# A minibinder against the DUF3013 family protein of Jeotgalibaca porci

The surface covered by the binder spanned several β-strands, the end of a helix and neighbouring loops of the target, a DUF3013 family protein from Jeotgalibaca porci. Aromatic and aliphatic side chains lay there among many acidic ones.

Target sequence: MRNNMIERITDTMNALHFPCEWRIQWFEREQKIEIILMLEVQAPENTKLTDKYQSVNSSDHFVFEDVVLLFHPNLGVLKDDNYLATIAFDDEKGVSGGLIDAICKTMRLVIGEAVVELEEFLMSDAYDHFEIKWNNQNYLSTLQTLKDTSRFDTSIYSYPSELPEGVVKNNEVE

Starting binder, 70 residues: SEEDELLDRALEVLSEAFDVEAWYEPVEDGVLVYVRRRDGEEPRPMELLARQVRFFLRSFERWERERRRR

The two are predicted to dock like this:
Amino acid sequence: MRNNMIERITDTMNALHFPCEWRIQWFEREQKIEIILMLEVQAPENTKLTDKYQSVNSSDHFVFEDVVLLFHPNLGVLKDDNYLATIAFDDEKGVSGGLIDAICKTMRLVIGEAVVELEEFLMSDAYDHFEIKWNNQNYLSTLQTLKDTSRFDTSIYSYPSELPEGVVKNNEVE
Amino acid sequence: SEEDELLDRALEVLSEAFDVEAWYEPVEDGVLVYVRRRDGEEPRPMELLARQVRFFLRSFERWERERRRR
């Protein structure tokens, strides 16, 4: 039996060894999936706050989150500044594995660069500015490369409409 | 507003953690957070869209809550 799109995305995310925590959330009736990326920045050692925040350890980290939305086209065109990217299913019954691969590979590139750039932006003057931005040219190039090299998975992975809404979190294994 | 107060507090904590000056300007679709290192001449923008501000503040609230329980 073929995996649903949640399982397929999970497998791909795990295989790409993301440098951050992530989770996938879906709502049974809404035919949309949110892929949440958690960009973590480690605070320097011995950072302590005043008494109103309690004197706590300096090993805590700060988290910046961002979200990629996958959605069924029957929701209309969804251009929403609340998402890093919004990408429609490429089939009436779901999403091709090749689309999932391109999305996940693009996210991996974006977040991998962002983790390094944010830390260096805060701790040095290596970068003039910082922003997290979806690289649509990389995404489209990845899609084309998969097709040109006959690696585009044409299997369609279905939305888990028969499952309750839920959340899957990343495994701790690389 | 409550969000503005939380953002001010979050930037104060971030400034202390990384030894920088940080402040923000609201813009139509988010904020520009200006960061200036102690030895830097010019503030450098960190662009946060509204979604990123909301998620950042949620993460900061979680961090504060966990710290208080320790």
């Amino acid at each position: 039996m073929r995996n649903n799109m949640i399982e397929r995305i999970t497998d791909t995310m795990n295989a790409l060894h993301f440098p951050c925590e992530w989770r996938i959330q879906w709502f049974e009736r809404e035919q949309k999936i949110e892929i949440i990326l958690m960009l973590e920045v480690q605070a320097p050692e011995n950072t302590k706050l005043t008494d109103k925040y309690q004197s706590v350890n300096s090993s805590d980290h700060f988290v910046f989150e961002d979200v990629v939305l996958l959605f069924h086209p029957n929701l209309g065109v969804l251009k929403d500044d609340n998402y890093l990217a919004t990408i429609a299913f490429d089939d009436e019954k779901g999403v091709s594995g090749g689309l999932i691969d391109a999305i996940c590979k693009t996210m991996r590139l974006v977040i991998g660069e962002a983790v390094v750039e944010l830390e260096e932006f805060l701790m040095s003057d290596a970068y003039d500015h910082f922003e997290i931005k979806w690289n649509n040219q990389n995404y489209l190039s990845t899609l084309q490369t998969l097709k040109d090299t006959s690696r585009f998975d044409t299997s369609i992975y279905s939305y888990p409409s028969e499952l309750p809404e839920g959340v899957v979190k990343n495994n701790e294994v690389e | 507003s409550e969000e503005d107060e939380l953002l001010d507090r979050a930037l104060e904590v971030l400034s202390e953690a990384f030894d920088v000056e940080a402040w923000y300007e609201p813009v139509e679709d988010g904020v520009l957070v200006y960061v200036r290192r102690r030895d830097g001449e010019e503030p450098r923008p960190m662009e946060l869209l509204a979604r990123q501000v909301r998620f950042f503040l949620r993460s900061f609230e979680r961090w504060e809550r966990e710290r208080r329980r320790r």

All structures and binding outcomes described here were computed, and none has been checked by experiment.

## 1. P to I at position 45

Binder P45, in the third strand, rested against target H129 and shared a backbone hydrogen bond with target F130. Per the model, isoleucine greatly enhanced recognition of the target, and the substitution was kept.

I45 preserved both contacts and added a backbone hydrogen bond with target D128. Binder E47 now reached target H129, although some contacts elsewhere lapsed. Proline lacks an amide hydrogen, so replacing it probably let the strand pair more fully with the target.

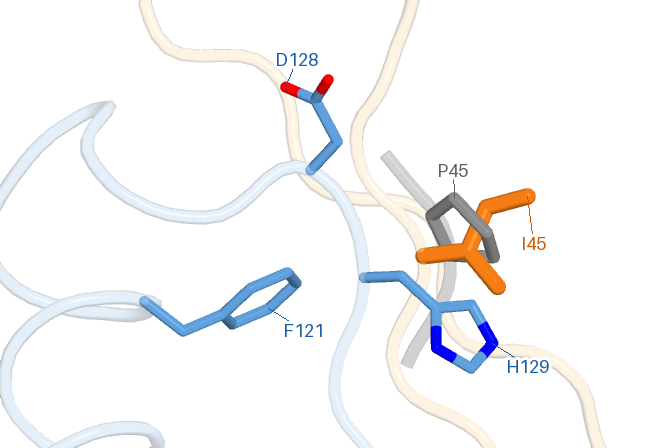
P to I at position 45, with the old side chain gray, the new one orange, and target F121, D128 and H129 blue. These views use one predicted model apiece and draw its polar contacts as dashes; some don't hold up in repeat predictions, and the text doesn't count them.

## 2. L to F at position 48

Binder L48, further along that strand, touched target F64. With phenylalanine there, interaction was predicted to be strongly disfavoured, and leucine stayed.

The new ring still met target F64, but binder M46 lost its contact with that residue, and binder R38 its salt bridge to target D125. The larger side chain may have crowded its neighbours.

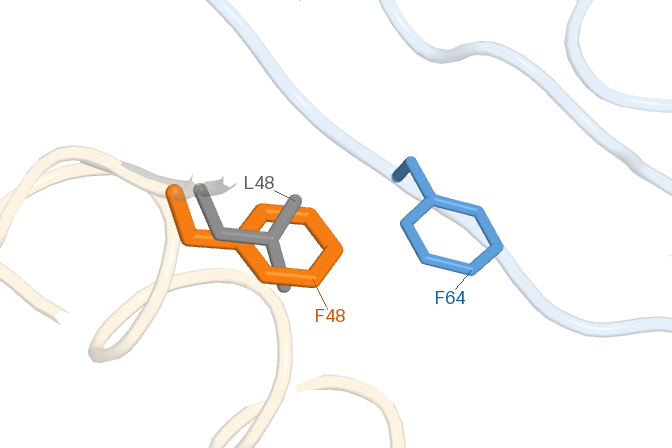
L to F at position 48, beside target F64.

## 3. L to R at position 48

This candidate put arginine in place of the same leucine against target F64. The predicted result was much poorer binding, and it was set aside.

No reliable pose emerged, so the new contacts were unknown. Holding a charge against a nonpolar patch would plausibly be costly.

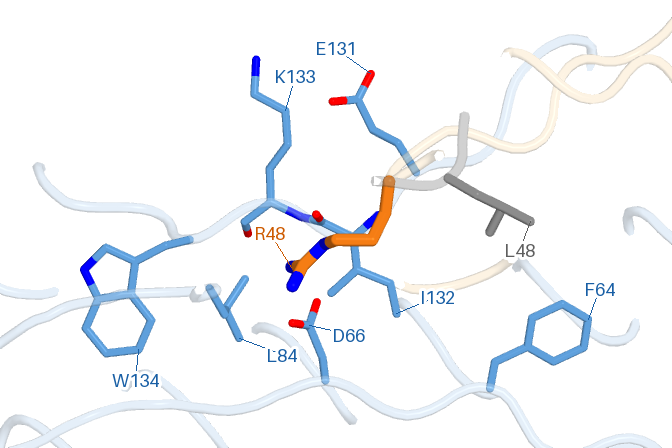
L to R at position 48, laid onto the earlier pose near target F64, D66, L84 and I132.

## 4. M to R at position 46

Binder M46, also in the third strand, nestled among target F64, L118, F121 and F130. Following substitution by arginine, the binder was expected to bind far less tightly, so methionine remained.

The complex could not be modelled with confidence. The hydrophobic cluster probably offered too little to repay stripping water from a charged group.

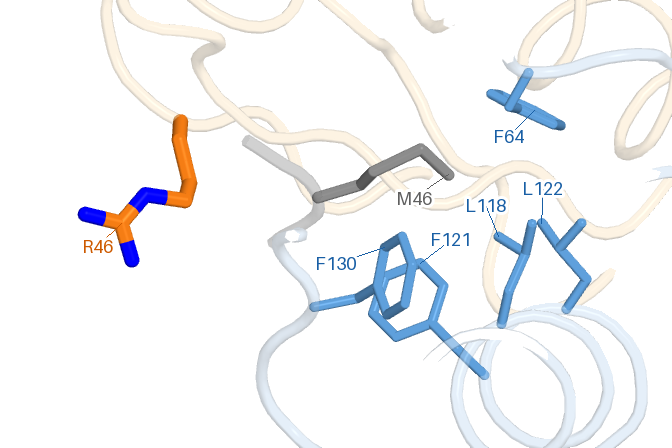
M to R at position 46, laid onto the earlier pose among target F64, L118, F121 and F130.

## 5. R to W at position 51

Binder R51, in the second helix, lay against target N82 and Y83. The tryptophan candidate was predicted to be a worse binder than the best design so far and was dropped.

W51 kept those neighbours, added target D66, V67 and L84, and hydrogen-bonded to the backbone of target N82, while binder R38 lost its salt bridge to target D125. Broader contact perhaps failed to offset removing a flexible, positive side chain from acidic surroundings.

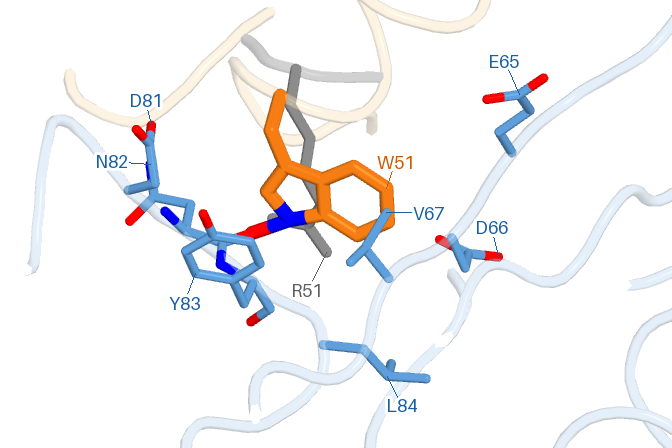
R to W at position 51, with target D66, V67, N82, Y83 and L84.

## 6. W to R at position 63

Binder W63, late in the second helix, donated a hydrogen bond to target D60. Swapped into the best design so far, arginine boosted predicted binding and was carried forward with I45.

R63 hydrogen-bonded to the backbone of target S59. Binder F18 gained contact with target Q42, and binder M46 lost target L118. A positive side chain probably suited this polar, acidic loop better than an indole ring.

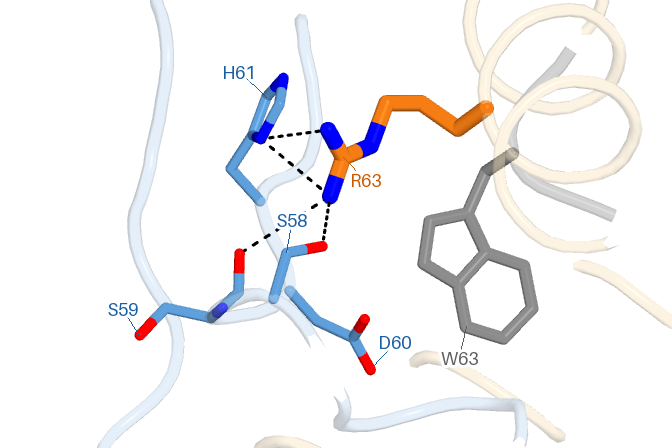
W to R at position 63, with target S58, S59, D60 and H61.

## 7. V to T at position 35

Binder V35, in the second strand, leaned on target F121. According to the model, threonine impaired recognition, and valine was retained.

T35 only grazed that ring, and binder R37 lost its hydrogen bond to the backbone of target M123. Since threonine and valine are similar in size, the polar hydroxyl was the likely cause.

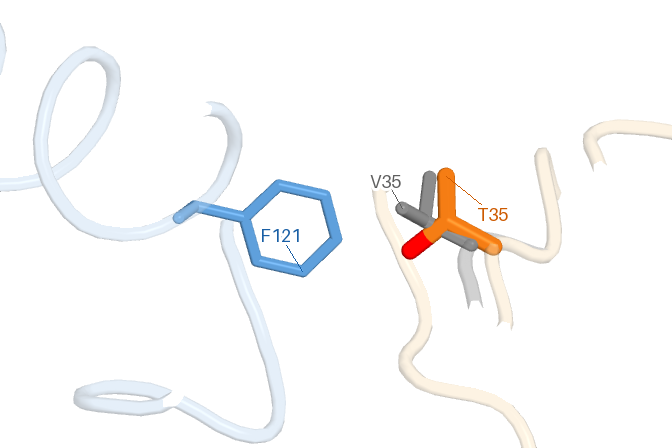
V to T at position 35, beside target F121.

## 8. F to L at position 56

Binder F56, in the second helix, contacted target F62 and F64. With leucine, the modelled interaction was strongly disfavoured, and the candidate was discarded.

L56 reached target F64 but no longer F62, and binder S59 parted from target V63. Spanning these aromatic residues effectively may require a broad, flat ring.

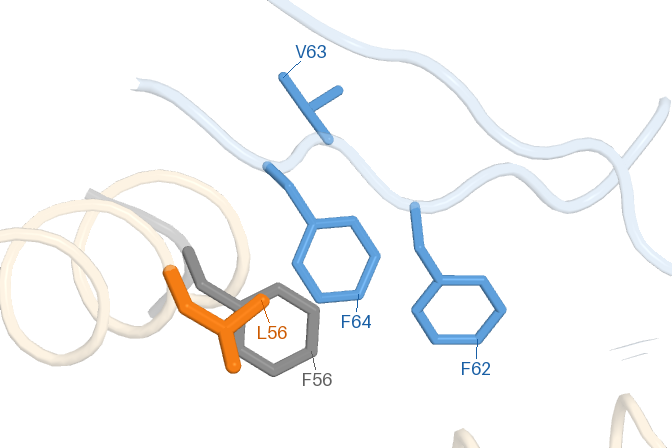
F to L at position 56, with target F62, V63 and F64.

## 9. Q to F at position 52

Binder Q52, in the same helix, sat against target D66 and hydrogen-bonded to it. For phenylalanine, the prediction was much poorer binding, so glutamine stayed.

The binder found no dependable placement. Phenylalanine cannot replace that hydrogen bond, and its bulk may have shielded the carboxylate from water.

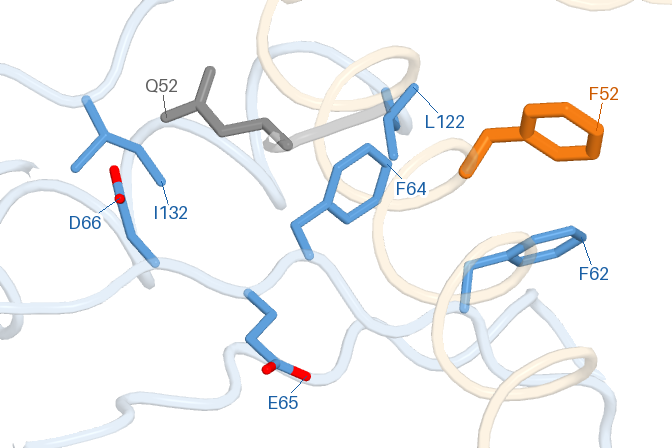
Q to F at position 52, laid onto the earlier pose near target F64, E65 and D66.

## 10. R to W at position 51, alongside R63

In the design now carrying R63, binder R51 formed a salt bridge with target D66, touched target N82 and Y83, and hydrogen-bonded to the N82 backbone. After substitution by tryptophan, the binder was expected to bind far less tightly, and arginine was kept.

The pose shifted, placing W51 against target L84 and I132, and binder R37 lost its bonds to target L122 and D125. As in candidate 5, a rigid, neutral ring seemed a poor replacement for arginine, although the structural response differed.

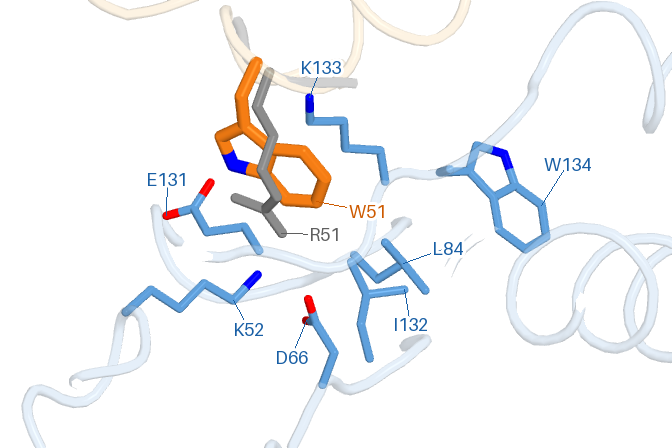
R to W at position 51, with the old binder laid onto the new pose near target D66, L84 and I132.

## 11. F to I at position 55

Binder F55, in the second helix, lay across target E65 and V67. The isoleucine candidate was computed to be a much worse binder than the best design so far and went no further.

I55 touched only target E65. Binder V13 and A17 also lost target F62, and binder F56 lost target F64, suggesting that the shorter, branched side chain unsettled packing beyond its own site.

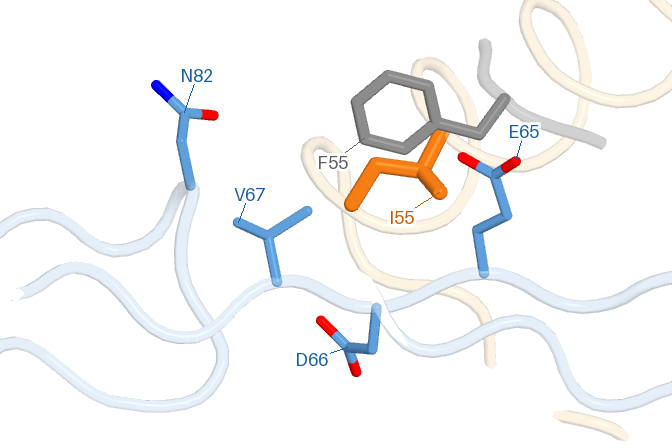
F to I at position 55, with target E65, D66, V67 and N82.

## 12. F to M at position 56

Here methionine replaced the binder ring that spanned target F62 and F64. Introduced into the best design so far, it sharply impaired predicted binding and was not adopted.

M56 still touched both rings, while contacts elsewhere were both gained and lost, so contacts alone did not explain the result. Together with the leucine candidate, it suggested a need for aromatic shape as well as hydrophobicity.

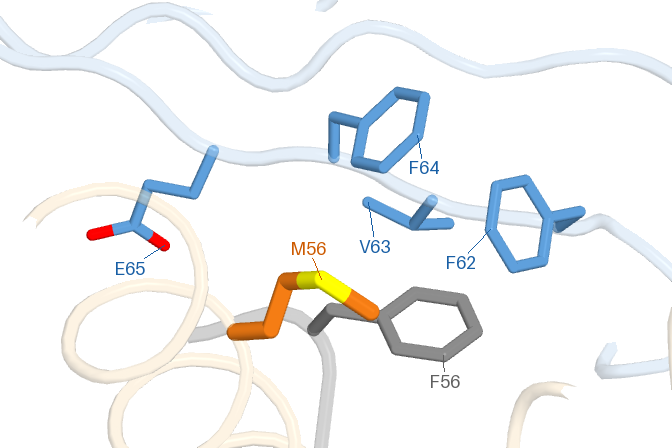
F to M at position 56, with target F62, V63, F64 and E65.

## 13. R to E at position 44

Binder R44, in the third strand, hydrogen-bonded to the backbones of target F121, S124 and Y127 and formed a salt bridge with target D125. Per the model, glutamate severely impaired recognition, and arginine remained.

No trustworthy pose was obtained. Glutamate's carboxylate cannot donate hydrogen bonds to backbone carbonyls, and target D125 and D128 would probably repel it.

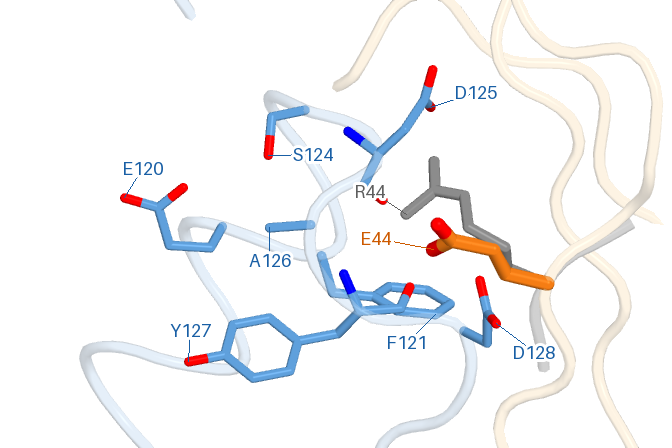
R to E at position 44, laid onto the earlier pose near target F121, S124, D125, Y127 and D128.

## 14. L to E at position 48

Glutamate replaced binder L48, still in contact with target F64. In this candidate, interaction was predicted to be heavily disfavoured, and leucine was retained.

The binding geometry was left uncertain. The results with either charge and with a larger ring suggested that the site required a nonpolar side chain of moderate size.

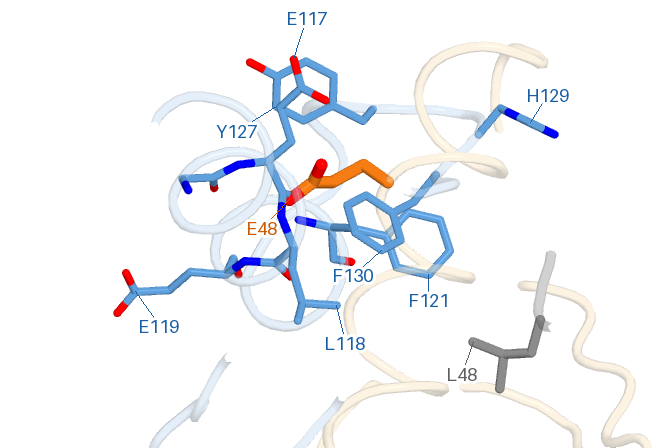
L to E at position 48, laid onto the earlier pose, with target L118, F121, Y127 and F130.

## 15. L to R at position 49

Binder L49, at the end of the third strand, had no persistent contact with the target. With arginine, the prediction was improved binding, and the substitution was kept.

R49 formed a salt bridge with target D66, hydrogen-bonded to the backbones of target D81 and I132, and touched target N82. The backbones of binder A50 and R51 also gained hydrogen bonds to target N82. This polar network probably outweighed the lost contact between binder S59 and target V63.

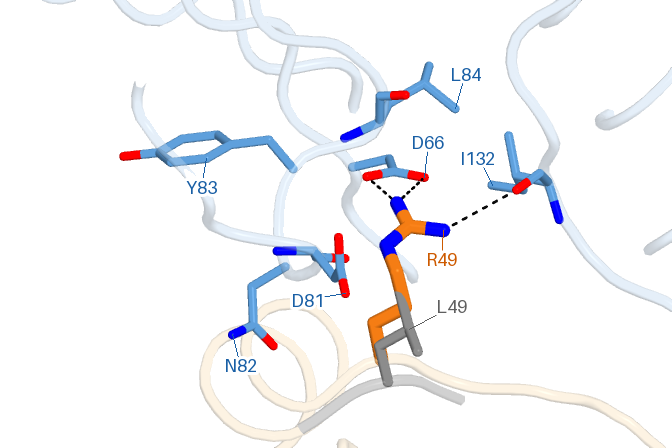
L to R at position 49, with target D66, D81, N82 and I132.

## The final design and the target's preferences

The best design overall combined P to I at position 45, W to R at position 63 and L to R at position 49. It was predicted to bind far better than the start, with a confidently modelled interface.

Final sequence: SEEDELLDRALEVLSEAFDVEAWYEPVEDGVLVYVRRRDGEEPRIMELRARQVRFFLRSFERRERERRRR

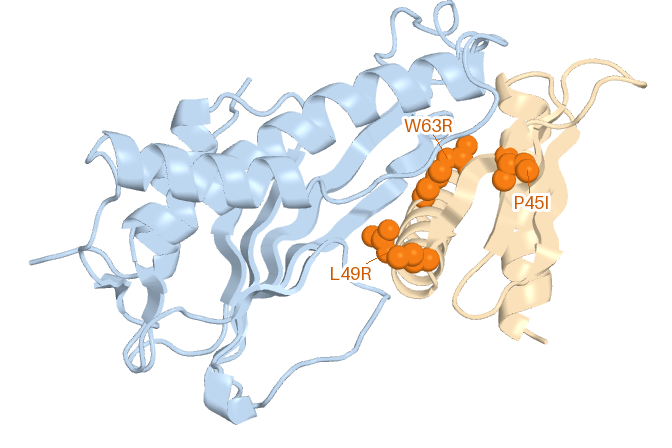
The final complex, with the target pale blue, the binder pale orange and side chains that differ from the start as orange spheres.

The predictions favoured a closely fitted nonpolar centre: binder V35, M46, L48 and F56 against target F62, F64, F121 and F130, and aromatic binder F55 over target E65 and V67. Binder F18 also made broad contact but was never varied.

Around that centre, they favoured a backbone amide free to pair at binder position 45, a hydrogen-bonding glutamine at 52, and arginines at 44, 49, 51 and 63, facing the target's carboxylates and backbone carbonyls. They argued against adding charge or polarity to the nonpolar centre, enlarging position 48, removing the rings at 55 or 56, placing bulky aromatics at 51 or 52, and reversing the charge at 44.